The target is SsrA-binding protein from Bacteria candidate phyla.

Target sequence: MAKKSIIIGVRFECMPTLADNRRSLRDFQVIDEIEAGLVLAGHEVKSVRDGQMKLTGSYVTIASGEARLINAHIPAYPKAGKLKDFDPKRTRKILVHKREIAKLAGKMKVKGLTLVPISVYTKGSMIKLKFGLARGRKEYEKKEQKKQRDIARDVQRDLRE

Starting minibinder sequence: DDDDDDEELEELLFQLLEIYQKLVENGGSEGDKEIMKEIYDILENPNSVDVDEVRQILRKAMQ

This is the structural model for those sequences.
């Protein structure tokens, strides 16, 4: 008896979000989103499932046919005991289909594009990373930003020439 | 044929990742910890193994 359509409000089953980077993405236009696996040490899995991962300042790189998550923070899990060589910001491997890596590598040849982590969540029993191809849309306040965005786009155009 | 092996390896790596994360949640035996280490090492360096090695570890982990 999984669901009753009761209601007054809307009830959905949501995938639990473990880390969210959307605040850092306000200055970006996300063009494509990719879902990937995260390769984590066992103690990191526990910290991430406790919601302790921080994505602020992190990014994704593609090199040598591999995708990696850079500068994401996962603190030590309190019950893990002593962790030798612990680095909360170590580089972590991302498991992505080779077809997707090839597409992203081609698209990254256009300047002004970067790969940004968007969120980390559970899907079934797995921790997944959503990251995306993004373009900066850096600008100022909303009303002033309309004026300034036009100027910034013009500057981008001029830099291409 | 080589493309089929590459696609199979990729699929097996995703299966290994899922098993690994389940073992972290539910595993507690010393055998589980040994298998977790083997899986993690493959996930970090999948180019160091071939499809047959991954199949073998996947079978061991599913026992």
């Amino acid at each position: 008896m999984a669901k009753k359509s009761i209601i007054i409000g809307v009830r959905f089953e949501c995938m639990p979000t473990l880390a969210d980077n959307r605040r850092s993405l306000r200055d970006f236009q996300v063009i494509d989103e990719i879902e990937a696996g995260l390769v984590l040490a066992g103690h990191e899995v526990k910290s991430v499932r406790d919601g302790q991962m921080k994505l602020t300042g992190s990014y994704v790189t593609i090199a040598s046919g591999e995708a990696r998550l850079i500068n994401a923070h996962i603190p030590a899990y309190p019950k893990a005991g002593k962790l030798k060589d612990f680095d909360p910001k170590r580089t972590r491997k991302i498991l992505v289909h080779k077809r997707e890596i090839a597409k992203l590598a081609g698209k990254m040849k256009v300047k002004g594009l970067t790969l940004v982590p968007i969120s980390v969540y559970t899907k079934g029993s797995m921790i997944k990373l959503k990251f995306g191809l993004a373009r900066g849309r850096k600008e100022y306040e909303k009303k002033e930003q309309k004026k300034q965005r036009d100027i910034a786009r013009d500057v981008q155009r001029d830099l291409r020439e | 044929d080589d493309d089929d092996d590459d696609e199979e390896l990729e699929e097996l790596l995703f299966q290994l990742l899922e098993i690994y994360q389940k073992l972290v949640e539910n595993g507690g035996s010393e055998g589980d910890k040994e298998i977790m280490k083997e899986i993690y090492d493959i996930l970090e360096n999948p180019n160091s193994v071939d499809v047959d090695e991954v199949r073998q570890i996947l079978r061991k982990a599913m026992q």

All structures here were predicted, and every binding outcome was computed from their interfaces rather than measured.

The first mutant, N47→R, left the modelled interaction about the same, so the starting binder remained the template, the best design so far. In a binder loop, N47 had only grazed the target's E66. The longer arginine hydrogen-bonded to the target backbone at S64, without evident benefit.

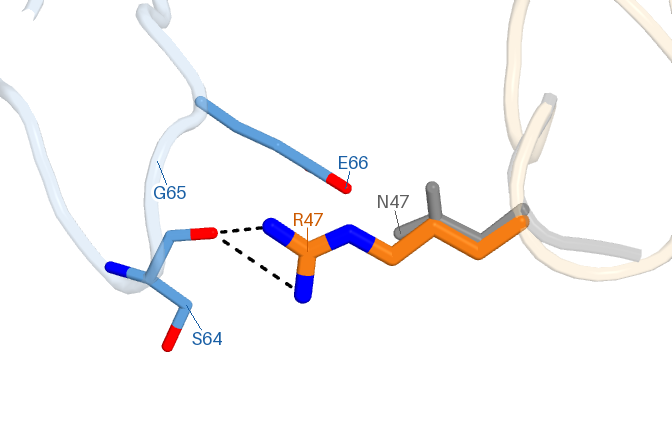
N47→R beside target S64, G65 and E66, with the old side chain gray, the new one orange and target residues blue. Only one of the repeated predictions is pictured each time, with dashes for its possible hydrogen bonds; the description keeps to bonds found in a majority of the models.

With L17→K + V24→A, the modelled interaction got far weaker. Both positions lie on the binder's first helix, where L17 had rested against target G37, L95 and M126, and V24 against G42, V45 and K46. The mutant could not be placed reliably. A charge facing a greasy patch was a plausible cause, though shrinking the valine may also have mattered.

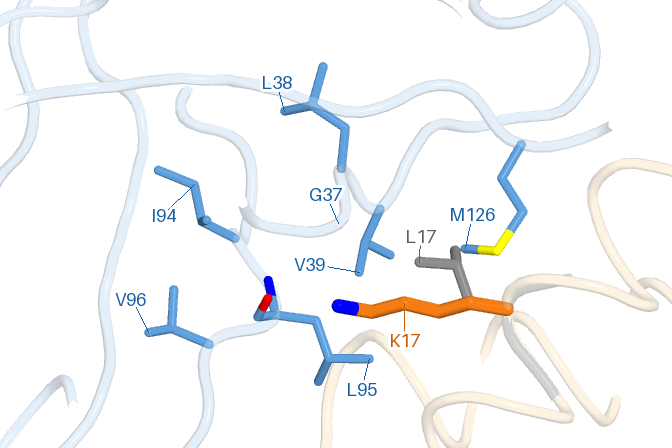
L17→K, laid onto the earlier pose, near target G37, L95 and M126.

Q21→N was predicted to be helpful and became part of the template. On the first helix, glutamine had hydrogen-bonded to the target backbone at L38 and I127. Asparagine, one carbon shorter, lay against target M126 instead. The smaller amide may have fitted more comfortably, but the contacts alone did not explain the gain.

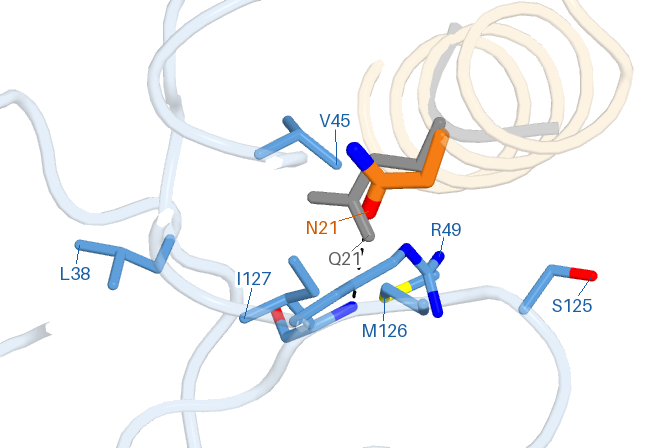
Q21→N among target L38, M126 and I127.

The pair L13→R + L17→A was predicted to be very harmful. Both first-helix leucines had touched target L95, with L17 also reaching G37, V39 and M126. No dependable bound arrangement emerged without them. Losing nonpolar cover over this patch probably hurt, although the two effects could not be separated.

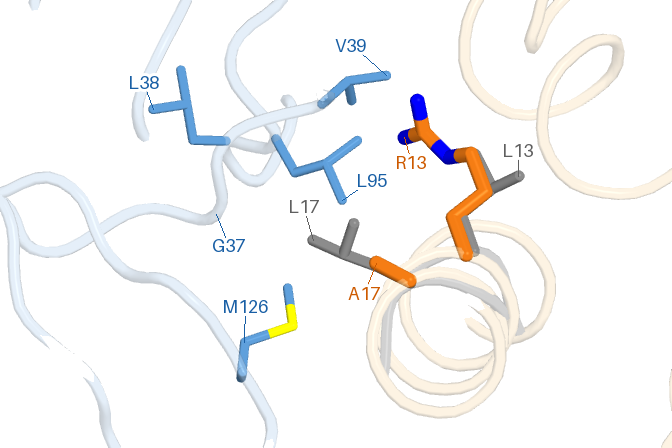
L13→R + L17→A facing target V39, L95 and M126.

E25→I was predicted to be harmless, and the template stayed as it was. The first-helix glutamate had formed a salt bridge with target R49, whereas isoleucine simply leaned on that arginine. Arginine has a hydrocarbon stem as well as a charged tip, which may let it accept either partner.

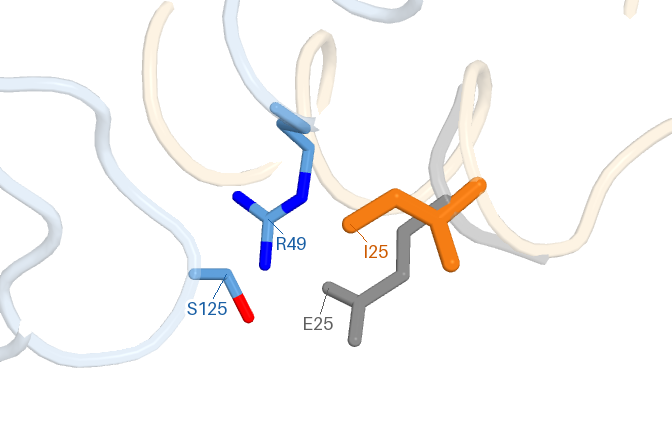
E25→I next to target R49 and S125.

The modelled interaction hardly moved with E10→W, which was not kept. On the first helix, E10 had hydrogen-bonded to target H97 and the backbone of K98. Tryptophan spread across target L95 through K98, and binder F14 gained contact with M126, while binder E44 lost its salt bridge to R90. Gains and losses may have cancelled.

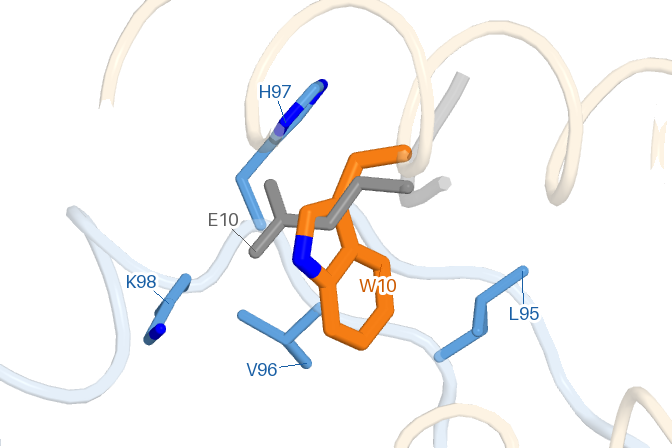
E10→W along target L95, V96, H97 and K98.

F14→N + E25→M made the modelled interaction weaker. The F14 ring, on the first helix, had sat against target L95 and H97. Asparagine only skimmed them, and binder L13 also lost contact with L95. Methionine traded the salt bridge with target R49 for packing, much as the harmless isoleucine had, so the missing ring was the likelier cause.

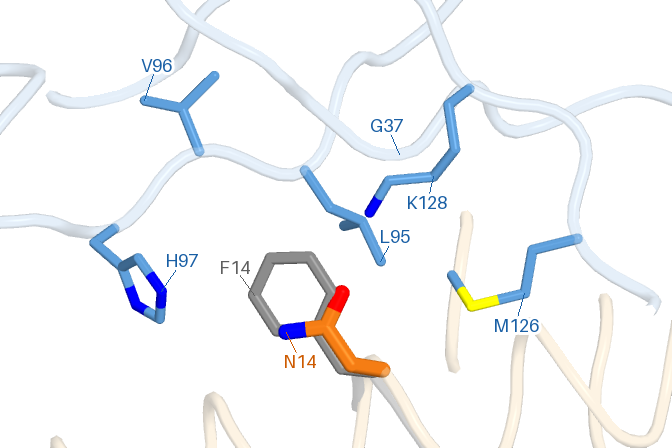
F14→N near target L95, H97 and M126.

For F14→Y + G31→R, the prediction was essentially unchanged, and neither was retained. Tyrosine preserved the ring contacts with target L95 and H97, reached M126 and hydrogen-bonded to the L95 backbone. This fitted a preference for an aromatic side chain here. Position 31, on the binder's second helix, had no lasting target contact in either form.

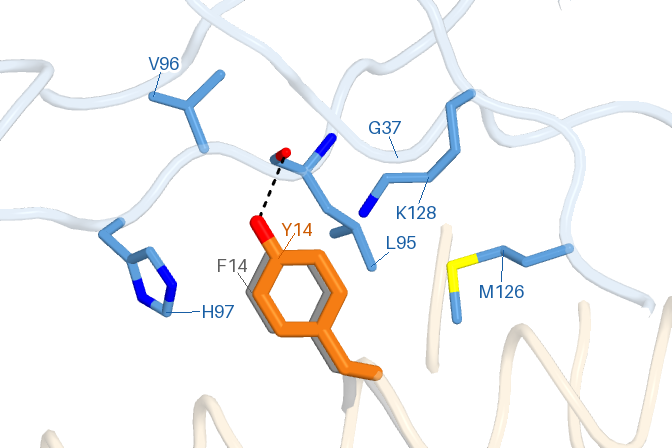
F14→Y near target L95, H97 and M126.

D6→N + E10→T was predicted to be neutral, leaving the template in place. Early in the first helix, position 6 brushed target K98 before and after. Threonine stayed against target H97 but gave up glutamate's hydrogen bonds, while binder F14 picked up M126. Those bonds appeared dispensable.

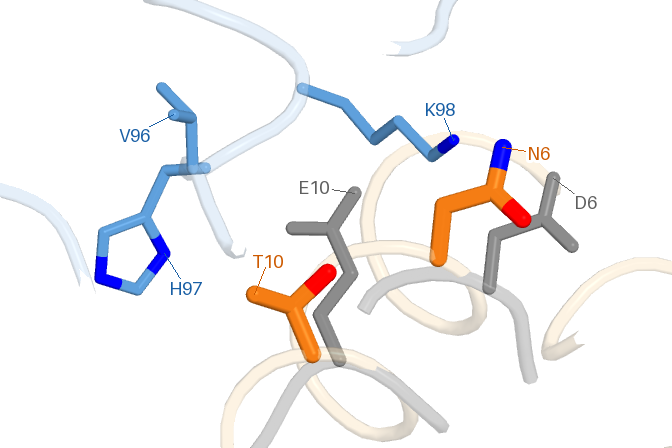
D6→N + E10→T beside target H97 and K98.

A far weaker modelled interaction followed E11→R + L17→R. On the first helix, E11 had scarcely met target H97, whereas L17 had nestled among G37, V39, L95 and M126. The mutant had no trustworthy placement. The cost of burying a charge at position 17 seemed the most likely explanation.

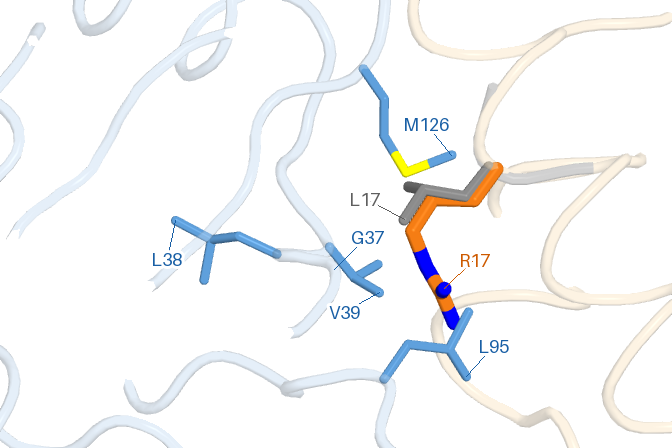
L17→R, laid onto the earlier pose, among target G37, V39, L95 and M126.

L17→I + E25→W was predicted to be harmful. Isoleucine kept leucine's target neighbours, tryptophan lay against target R49 in place of the salt bridge, and binder Y20 gained contact with A41 and G42. These contacts offered no clear reason for the decline. Isoleucine's branching near the backbone or tryptophan's bulk may have fitted poorly.

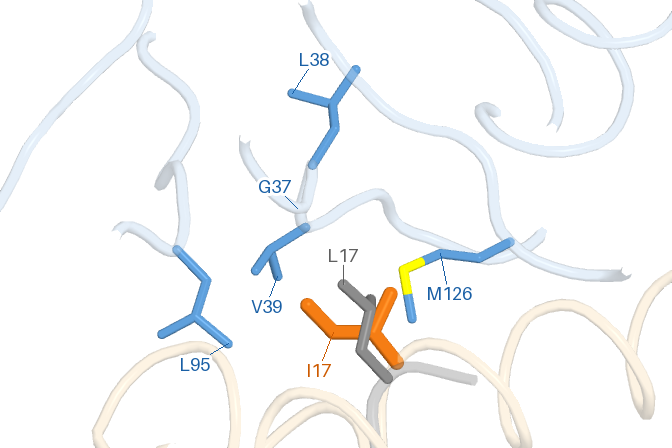
L17→I against target G37, V39, L95 and M126.

N21→Y + R55→K made little difference to the modelled interaction and was set aside. Tyrosine kept asparagine's contact with target M126, added V45 and I127, and hydrogen-bonded to the L38 backbone. Binder V24 lost touch with target K46, perhaps offsetting these additions. Position 55, on the binder's third helix, made no consistent target contact either way.

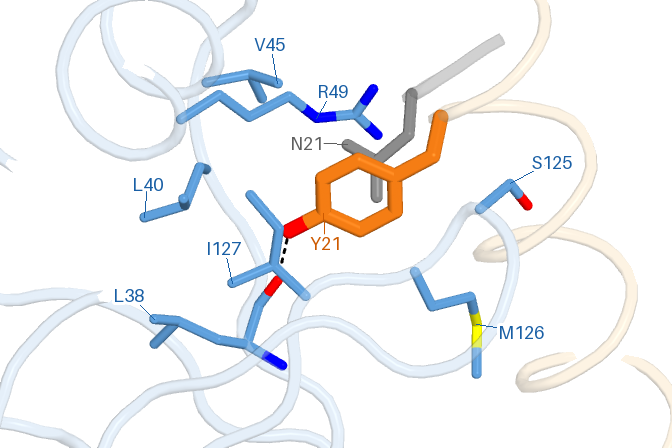
N21→Y among target L38, V45, M126 and I127.

With E10→D + K22→W, the modelled interaction got stronger, and both first-helix replacements entered the template. Aspartate lost the hydrogen bond to target H97 but still touched it and bonded to the K98 backbone. Tryptophan, like lysine, rested on target S125. Elsewhere, binder D6 settled against K98 and binder F14 against M126. The helix may have seated better, though neither replacement could be credited alone.

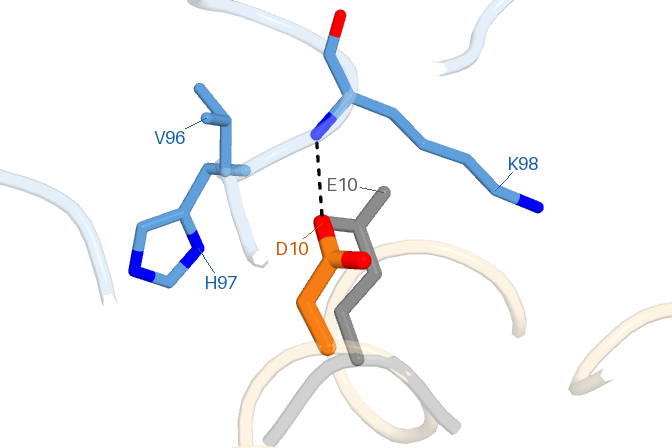
E10→D beside target V96, H97 and K98.

N47→Q was predicted to be harmless but was not adopted. The longer amide in this binder loop made only glancing contact with target S64 and E66, much as asparagine had with E66.

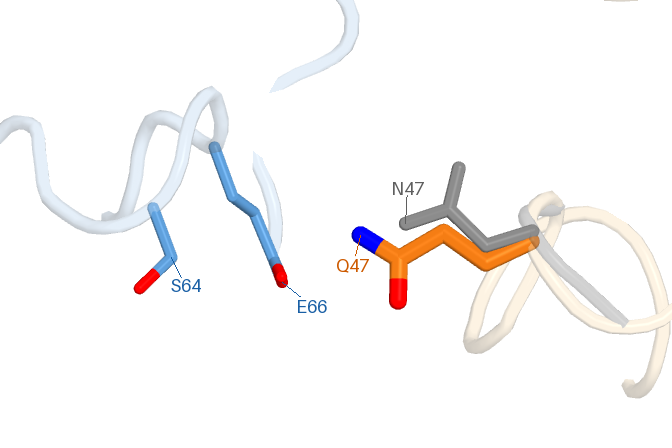
N47→Q near target S64 and E66, with the old binder laid onto the new pose.

The modelled interaction weakened under N21→V + Y40→V. In this template, N21 had touched target M126 and hydrogen-bonded to the I127 backbone. Valine, whose side chain cannot form that bond, met target S125 instead, which also gained binder E18 as a partner and lost W22. On the second helix, Y40 had covered target V39, L40 and A41 and hydrogen-bonded to R90, and the small valine maintained none of this. Losses at either position could have accounted for the result.

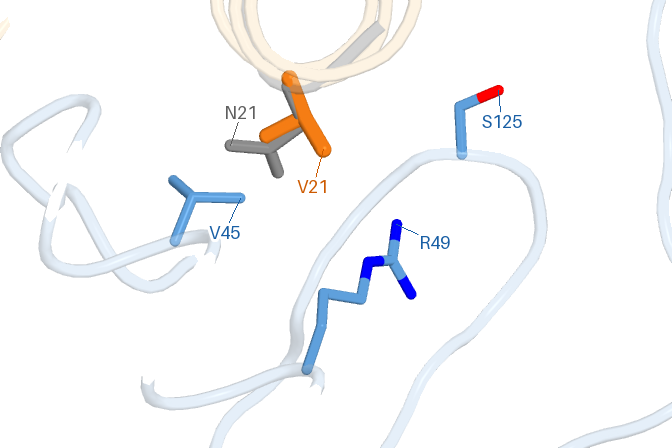
N21→V near target V45, R49 and S125, with the old binder laid onto the new pose.

L9→Q + P46→S strengthened the modelled interaction and gave a new template. On the first helix, L9 had lacked a stable target partner, but glutamine hydrogen-bonded to K98. In the binder loop, serine turned proline's packing against target K93 into a hydrogen bond. Both offered an oxygen to a lysine, which plausibly suited these polar sites, though their separate contributions were unknown.

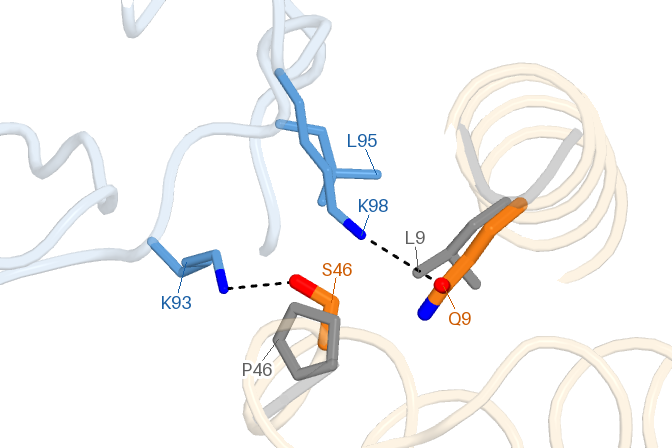
L9→Q + P46→S near target K98 and K93, with the old binder laid onto the new pose.

L17→R + N47→T was predicted to be severely harmful. L17 had occupied the target's G37, V39, L95 and M126 patch, and the loop's N47 had by now formed hydrogen bonds to the target backbone at S64 and G65. No convincing complex was obtained. Since position 47 had tolerated other replacements, the arginine was the stronger suspect.

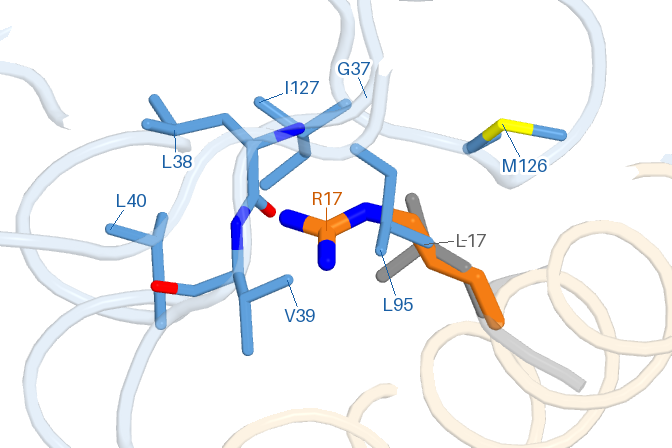
L17→R, laid onto the earlier pose, facing target G37, V39, L95 and M126.

The best design carried L9→Q + E10→D + Q21→N + K22→W + P46→S, and its modelled interaction was far stronger than the starting binder's.

Final sequence: DDDDDDEEQDELLFQLLEIYNWLVENGGSEGDKEIMKEIYDILENSNSVDVDEVRQILRKAMQ

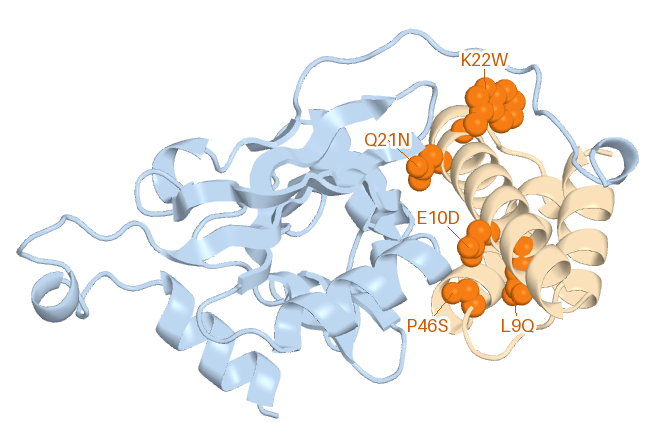
The final complex, with the target pale blue, the binder pale orange and side chains that differ from the start as orange spheres.

For this target, the predictions favored a helix presenting leucine at binder position 17 to target G37, V39, L95 and M126, with phenylalanine or tyrosine at 14 alongside. Asparagine was preferred over glutamine at 21, where tyrosine was also tolerated. Binder Y20 and V24 extended the interface toward target G42, while Y40, L43 and E44 on the second helix covered target V39.

Around that core, the favored binder had glutamine at 9 and aspartate at 10 near target K98, and serine at 46 near target K93. These arrived in paired replacements, as did W22, which had no steady target contact in the final model. Binder positions 10, 25 and 47 each accepted different chemistries. The predictions argued most strongly against combinations that put a charge or alanine at 17, and also against those that removed the rings at 14 or 40.